# Design review: a nanobody against a Robiginitalea response regulator

The target is a response regulator from Robiginitalea, or possibly one domain of it.

Target sequence: MISPAKPTQDNPPSPPRSILLVDDDEMSLFVNRVVVRRTFPDATVSQLLSAGDALEQLLDPGKTLPDLLIMDVNMPVMDAWDFMEALSGAERDLSGMKLYFLTAEVQPSDQARIEKYDLQDAMRVKPLSEAMLAEMVH

Starting nanobody, numbered sequentially along the chain: QVQLVESGGGLVRPGGSLRLSCAASGSSSRFDLMGWYRQAPGKQRELVARILGNGEPDYADSVKGRFTISRDNAKNAVYLQMNSLKPEDTAVYYCNATTRENPDDEYWGQGTQVTVSS

All structures here, and all verdicts on whether a swap helps, harms or preserves binding, are computed rather than measured.

## E106N

E106N, in CDR3, reduces predicted binding, so the starting design remains the parent sequence. The binder's Glu106 lies against target Val34 and Arg38 and forms a salt bridge with the arginine. Asparagine is shorter and neutral, so losing that charge pair is a plausible cause, although the variant cannot be placed reliably on the target.

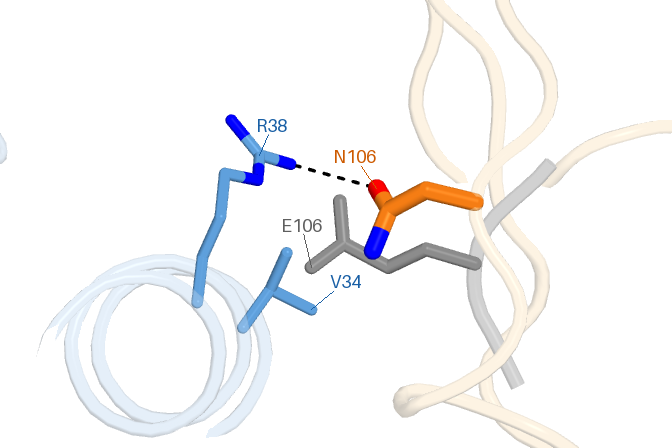
E106N is shown with the old side chain in gray, the new one in orange, and target Val34 and Arg38 in blue. Dashes in these pictures mark polar contacts in a single prediction; the description keeps to bonds found in a majority of the models.

## Y59F+E106L

With Y59F+E106L, the modelled interaction gets much weaker, and neither swap is kept. The binder's Tyr59, in CDR2, only grazes target Pro127, whereas Glu106 pairs with target Arg38. No dependable complex emerges. Leucine cannot balance the arginine's charge, which again suggests that an acid is useful here, but removing the tyrosine hydroxyl may also contribute.

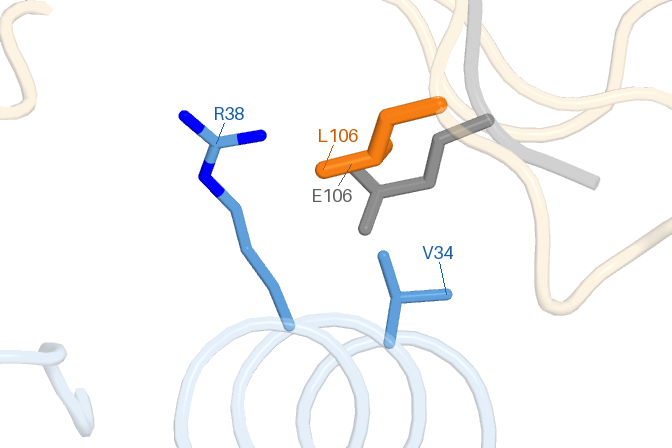
E106L is shown beside target Val34 and Arg38.

## R50L+T99M

R50L+T99M underperforms badly in silico and is dropped. In the parent sequence, Arg50 of CDR2 rests on target Val31, while Thr99 of CDR3 just brushes target Phe30. Leucine gives up arginine's reach and polar tip, and methionine replaces a small branched residue with a long flexible one. The variant's position is too uncertain to show which change matters.

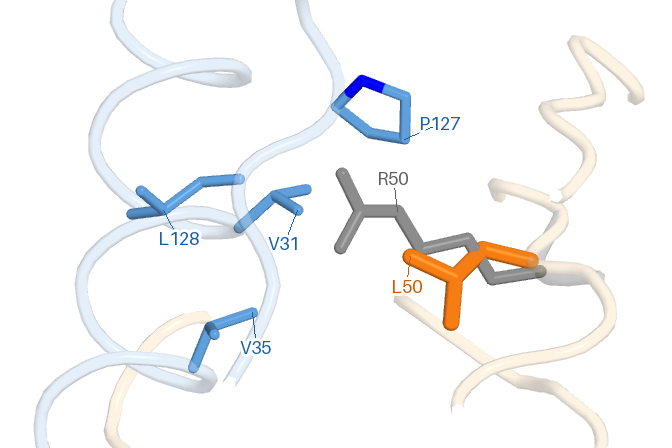
R50L is laid onto the earlier design's pose, near target Val31, Val35, Pro127 and Leu128.

## N96D

Computed binding goes up with N96D, and this variant becomes the parent sequence. Asn96, at the base of the binder's CDR3, makes only marginal contact with target Arg38. Aspartate has nearly the same shape but carries a negative charge, and it settles against the arginine in a salt bridge that probably explains the gain.

Elsewhere, binder Leu33 gains contact with target Val34 as binder Glu106 loses it. The nanobody's framework residue Tyr37 also now meets target Glu130 and hydrogen-bonds to it.

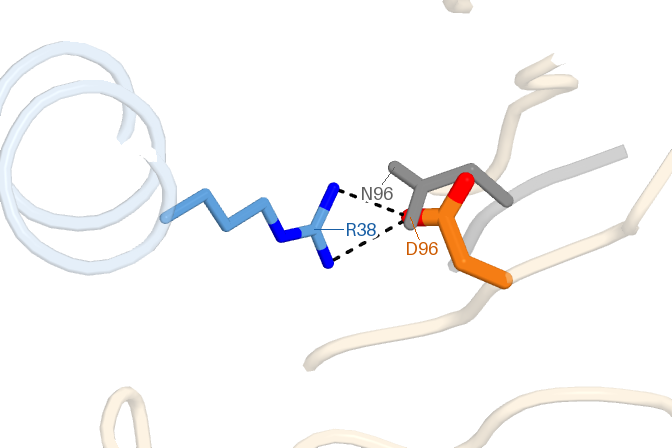
N96D is shown next to target Arg38.

## D96N+D105Y

Predicted binding is sharply reduced by D96N+D105Y, so the parent sequence keeps both aspartates. Reverting binder position 96 removes the charge that pairs with target Arg38, while Asp105, also in CDR3, has no consistent target partner. The reversion is a likely contributor, but the variant has no trustworthy binding geometry, and the bulky tyrosine could add a cost of its own.

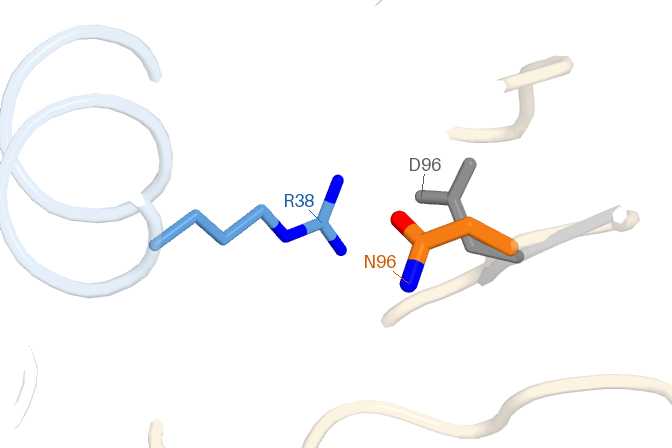
D96N is superimposed on the earlier design's pose, beside target Arg38.

## D58I+T98M

D58I+T98M makes the modelled interaction far weaker and is not carried forward. In CDR2, Ile58 sits against target Pro127 as the aspartate does. In CDR3, Met98 preserves threonine's contacts with target Phe30 and Val34 but loses its hydrogen bond to Arg38.

Binder Tyr37 also parts from target Glu130, and binder Asp96 fits less closely against the arginine. The longer methionine may be unsettling its neighbors, though its effect cannot be separated from that of removing the acid at 58.

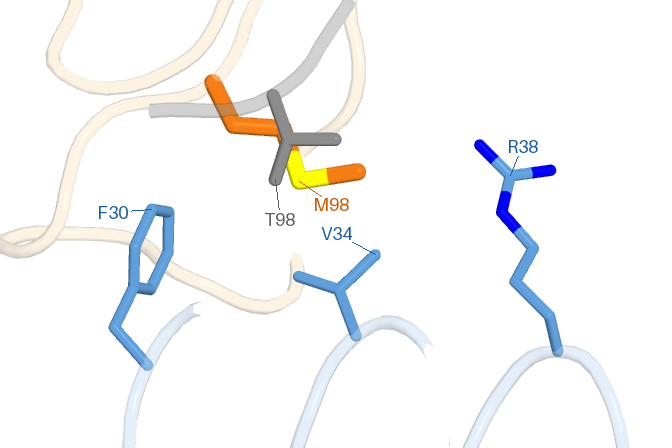
T98M is shown among target Phe30, Val34 and Arg38.

## T98V

T98V leaves predicted binding essentially unchanged, and the parent sequence retains Thr98. Valine matches threonine's size and still touches target Phe30 and Val34, but it cannot hydrogen-bond to Arg38. Binder Glu106 gains packing against that arginine, while binder Pro103 and Asp104 lose theirs against target Arg33 and Arg37, respectively. The hydrogen bond appears dispensable, so its loss alone is unlikely to explain the D58I+T98M result.

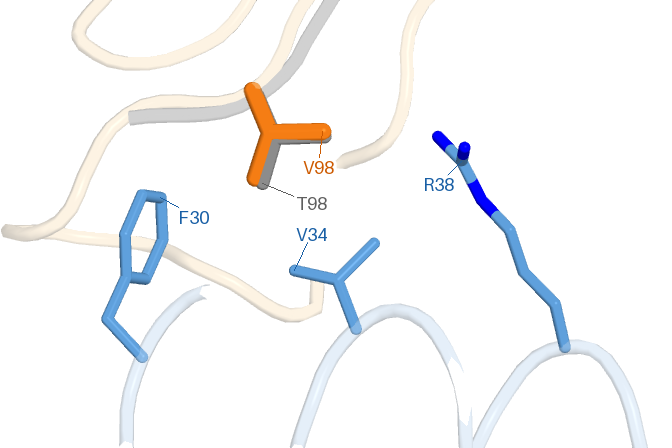
T98V is shown with target Phe30, Val34 and Arg38.

## D32S+D96E

Computed binding goes down steeply with D32S+D96E, and both swaps are discarded. The binder's Asp32, in CDR1, lies against target Phe30, and Asp96 pairs with target Arg38. The variant's own contacts cannot be assigned with confidence. Glutamate keeps the charge at 96, so its extra length may fit poorly, the smaller serine may support the phenylalanine less well, or both.

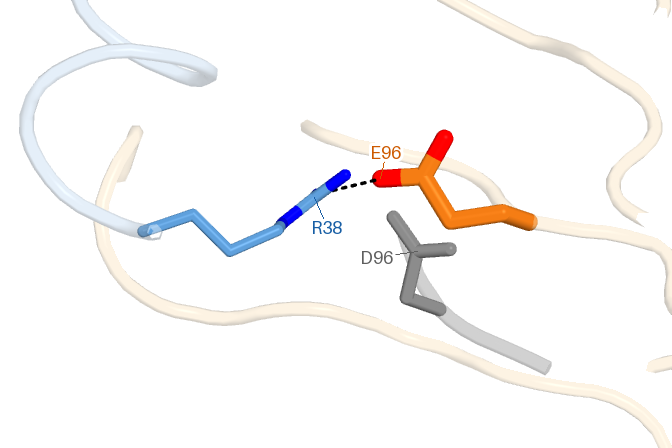
D96E is shown alongside target Arg38.

## E56K+D58E

E56K+D58E outperforms the parent sequence in silico, and both CDR2 swaps are carried forward with Asp96. The binder's Glu56 has no stable target contact, whereas Lys56 just reaches target Asp25. Glu58 maintains the aspartate's contact with target Pro127.

Around CDR3, Glu106 gains packing against target Arg38 and Asp96 loses it, while Thr98 and Pro103 ease away from target Val34 and Arg33, respectively. A positive charge near the target's aspartate may improve the electrostatics, but that contact is slight and neither swap is tested alone.

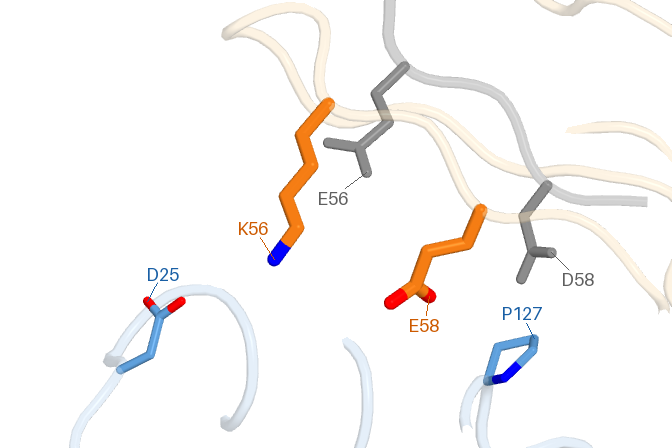
D58E and E56K are shown with target Asp25 and Pro127.

## L33F+P103K

The modelled interaction gets much weaker with L33F+P103K, leaving the parent sequence in place. The binder's Leu33, in CDR1, nestles against target Phe30, Val31 and Val34, and Pro103 of CDR3 also meets that phenylalanine. No convincing arrangement is found for the variant. An aromatic ring might crowd this hydrophobic helix face, while lysine would loosen the loop and bring positive charge near target Arg33.

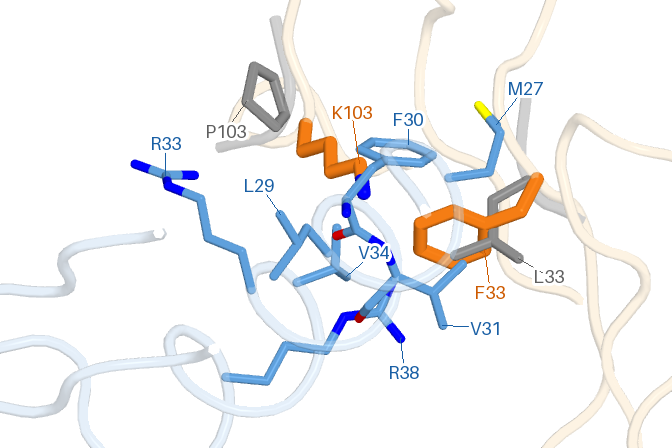
L33F and P103K are laid onto the earlier design's pose, with target residues including Phe30, Val31, Arg33 and Val34.

## D104S

Predicted binding is about the same with D104S, and the swap is not adopted. The binder's Asp104, in CDR3, forms salt bridges with target Arg33 and Arg37. Serine offers only a hydrogen bond to the latter, while the nanobody's framework Leu47 picks up contact with target Ser129. These salt bridges seem to add little net benefit, perhaps because pairing charges also means stripping water from them.

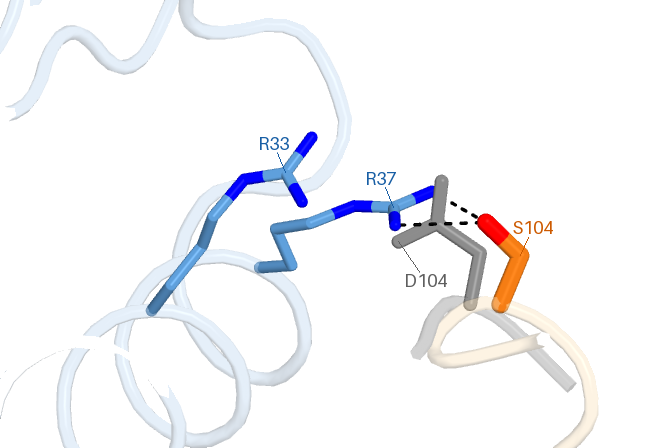
D104S is shown near target Arg33 and Arg37.

## L33F+R100A

L33F+R100A underperforms by a wide margin in silico and is set aside. Binder Phe33 reaches the same target residues as leucine: Phe30, Val31 and Val34. In CDR3, however, Ala100 loses the arginine's salt bridge to target Glu26 and its packing against Met27 and Phe30. Binder Trp108 also loses contact with target Arg38. Uncovering hydrophobic surface is a likely cost, though L33F, present in both this variant and L33F+P103K, may share the blame.

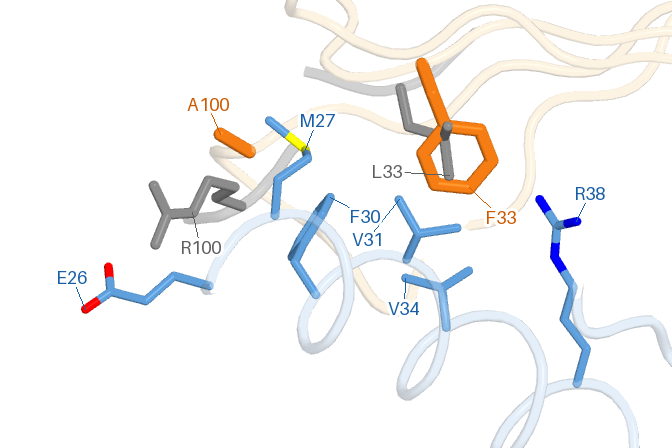
L33F and R100A are shown with target Glu26, Met27, Phe30, Val31, Val34 and Arg38.

## L52F+Y59F

With L52F+Y59F, computed binding goes down markedly, and the parent sequence stands. Phe52 in CDR2 lies against target Met27 and Val31 just as leucine does, and binder position 59 still only skims target Pro127. The contacts do not explain the drop.

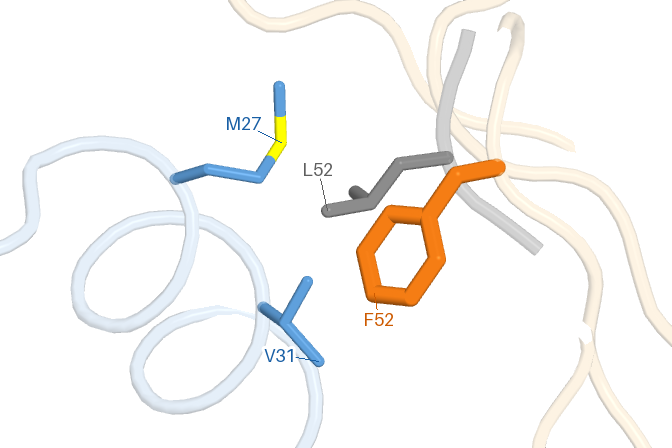
L52F is shown against target Met27 and Val31.

## R50I+Y59L

R50I+Y59L greatly reduces predicted binding and is not retained. In this parent sequence, Arg50 both rests on target Val31 and hydrogen-bonds to the backbone of target Leu128, while Tyr59 has only glancing contact with target Pro127. The variant cannot be positioned reliably. Isoleucine's side chain cannot donate that hydrogen bond, which, together with R50L+T99M, suggests that hydrophobicity alone is insufficient at 50.

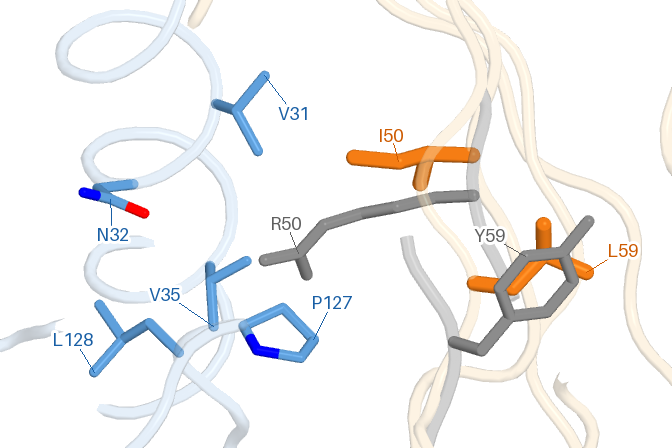
R50I and Y59L are shown with target Val31, Asn32, Val35, Pro127 and Leu128.

## R100K+E106N

The modelled interaction gets stronger with R100K+E106N, which becomes the parent sequence. Binder Lys100 still covers target Met27 and Phe30 but gives up the salt bridge to Glu26. Binder Asn106 stays against target Arg38, with a hydrogen bond replacing its salt bridge.

E106N alone reduces predicted binding in the starting design, so context appears to matter. Binder Asp96 now supplies a counter-charge for the arginine and may make another acid redundant. Alternatively, the lysine may outweigh a continuing cost at 106. The contacts do not settle which swap provides the gain.

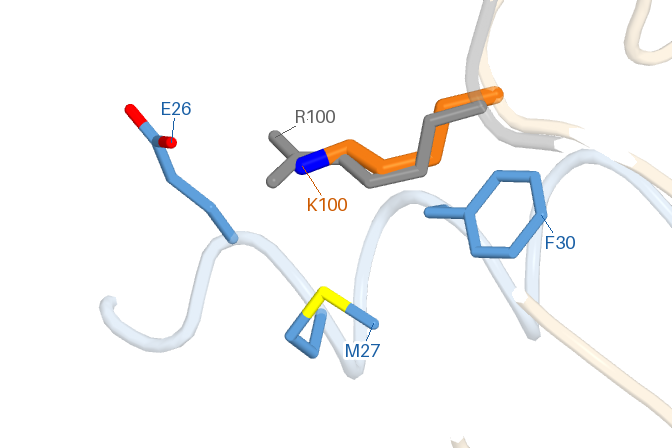
R100K is shown beside target Glu26, Met27 and Phe30.

## R50Y+P103Y

R50Y+P103Y strongly underperforms in silico, and neither tyrosine is kept. The binder's Arg50 spans target Val31 and the Leu128 backbone, while its Pro103 now sits at the fringe of target Phe30, Arg33 and Val34. No clear binding mode emerges. A rigid ring may be unable to follow the arginine's path, and replacing proline may alter the shape of CDR3.

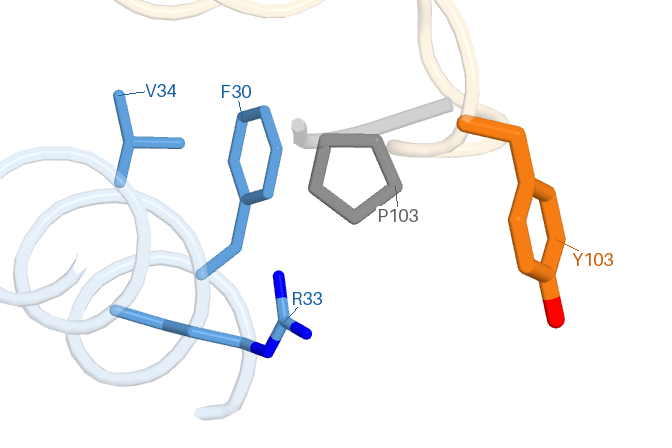
P103Y is overlaid on the earlier design's pose, near target Phe30, Arg33 and Val34.

## T98I+D104P

Computed binding goes far down with T98I+D104P, so the parent sequence is retained. Binder Thr98 touches target Phe30 and hydrogen-bonds to Arg38, and binder Asp104 pairs with target Arg33 and Arg37. The variant's contacts are uncertain. Because T98V and D104S are tolerated in earlier parent sequences, extra bulk at 98 or proline's backbone restriction at 104 seems a likelier cause than lost polar contacts.

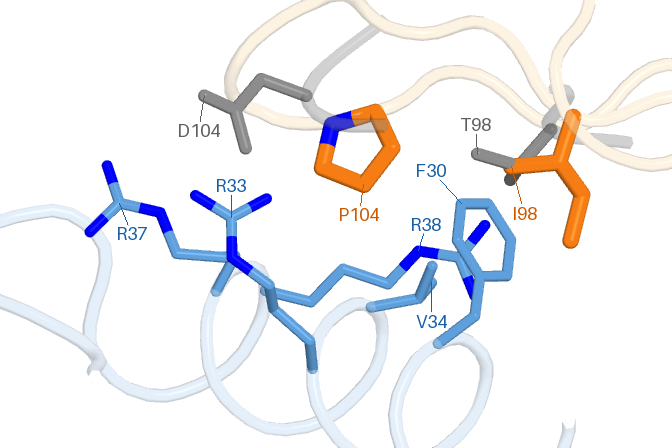
D104P and T98I are shown with target Phe30, Arg33, Val34, Arg37 and Arg38.

## N96D+E56K+D58E+R100K+E106N

The best design overall carries these swaps: QVQLVESGGGLVRPGGSLRLSCAASGSSSRFDLMGWYRQAPGKQRELVARILGNGKPEYADSVKGRFTISRDNAKNAVYLQMNSLKPEDTAVYYCDATTKENPDDNYWGQGTQVTVSS

Its predicted binding is much improved over the starting design, and its modelled interface is moderately confident.

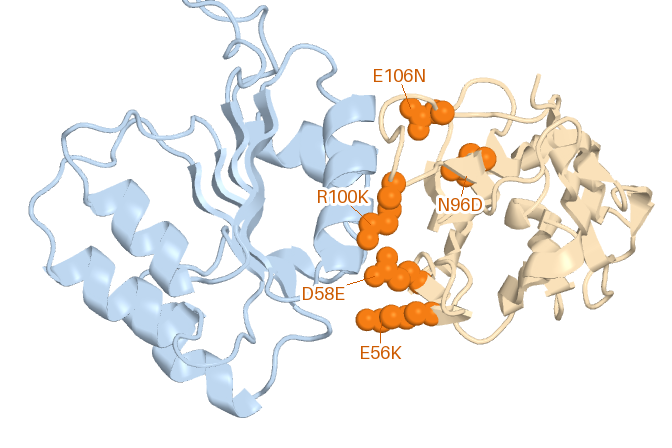
The final complex shows the target in pale blue and the binder in pale orange, with side chains that differ from the start as orange spheres.

## What the predictions favor

The predictions favor aliphatic side chains over the target's hydrophobic patch of Met27, Phe30, Val31 and Val34. The binder supplies leucines at 33 and 52, a small threonine or valine at 98, and a long side chain at 100, where lysine serves without a salt bridge. Binder Asp32 also borders this patch.

Target Arg38 appears to be the main polar anchor. The clearest single gain comes from giving it a short acid at binder position 96, with binder Tyr37, Thr98, Asn106 and Trp108 completing its surroundings. By contrast, binder position 104 accepts either aspartate or serine. Toward the target's loops, the favored CDR2 has Arg50 reaching the backbone of target Leu128, together with Lys56 and Glu58 as a pair.

The predictions argue against leaving target Arg38 without an acidic partner. They also disfavor variants that replace binder Arg50 with a hydrophobic or aromatic residue, put phenylalanine at 33 or 52, enlarge 96 or 98, replace Tyr59 or Pro103, or put proline at 104. These latter warnings all come from paired swaps, so each remains provisional for the individual position.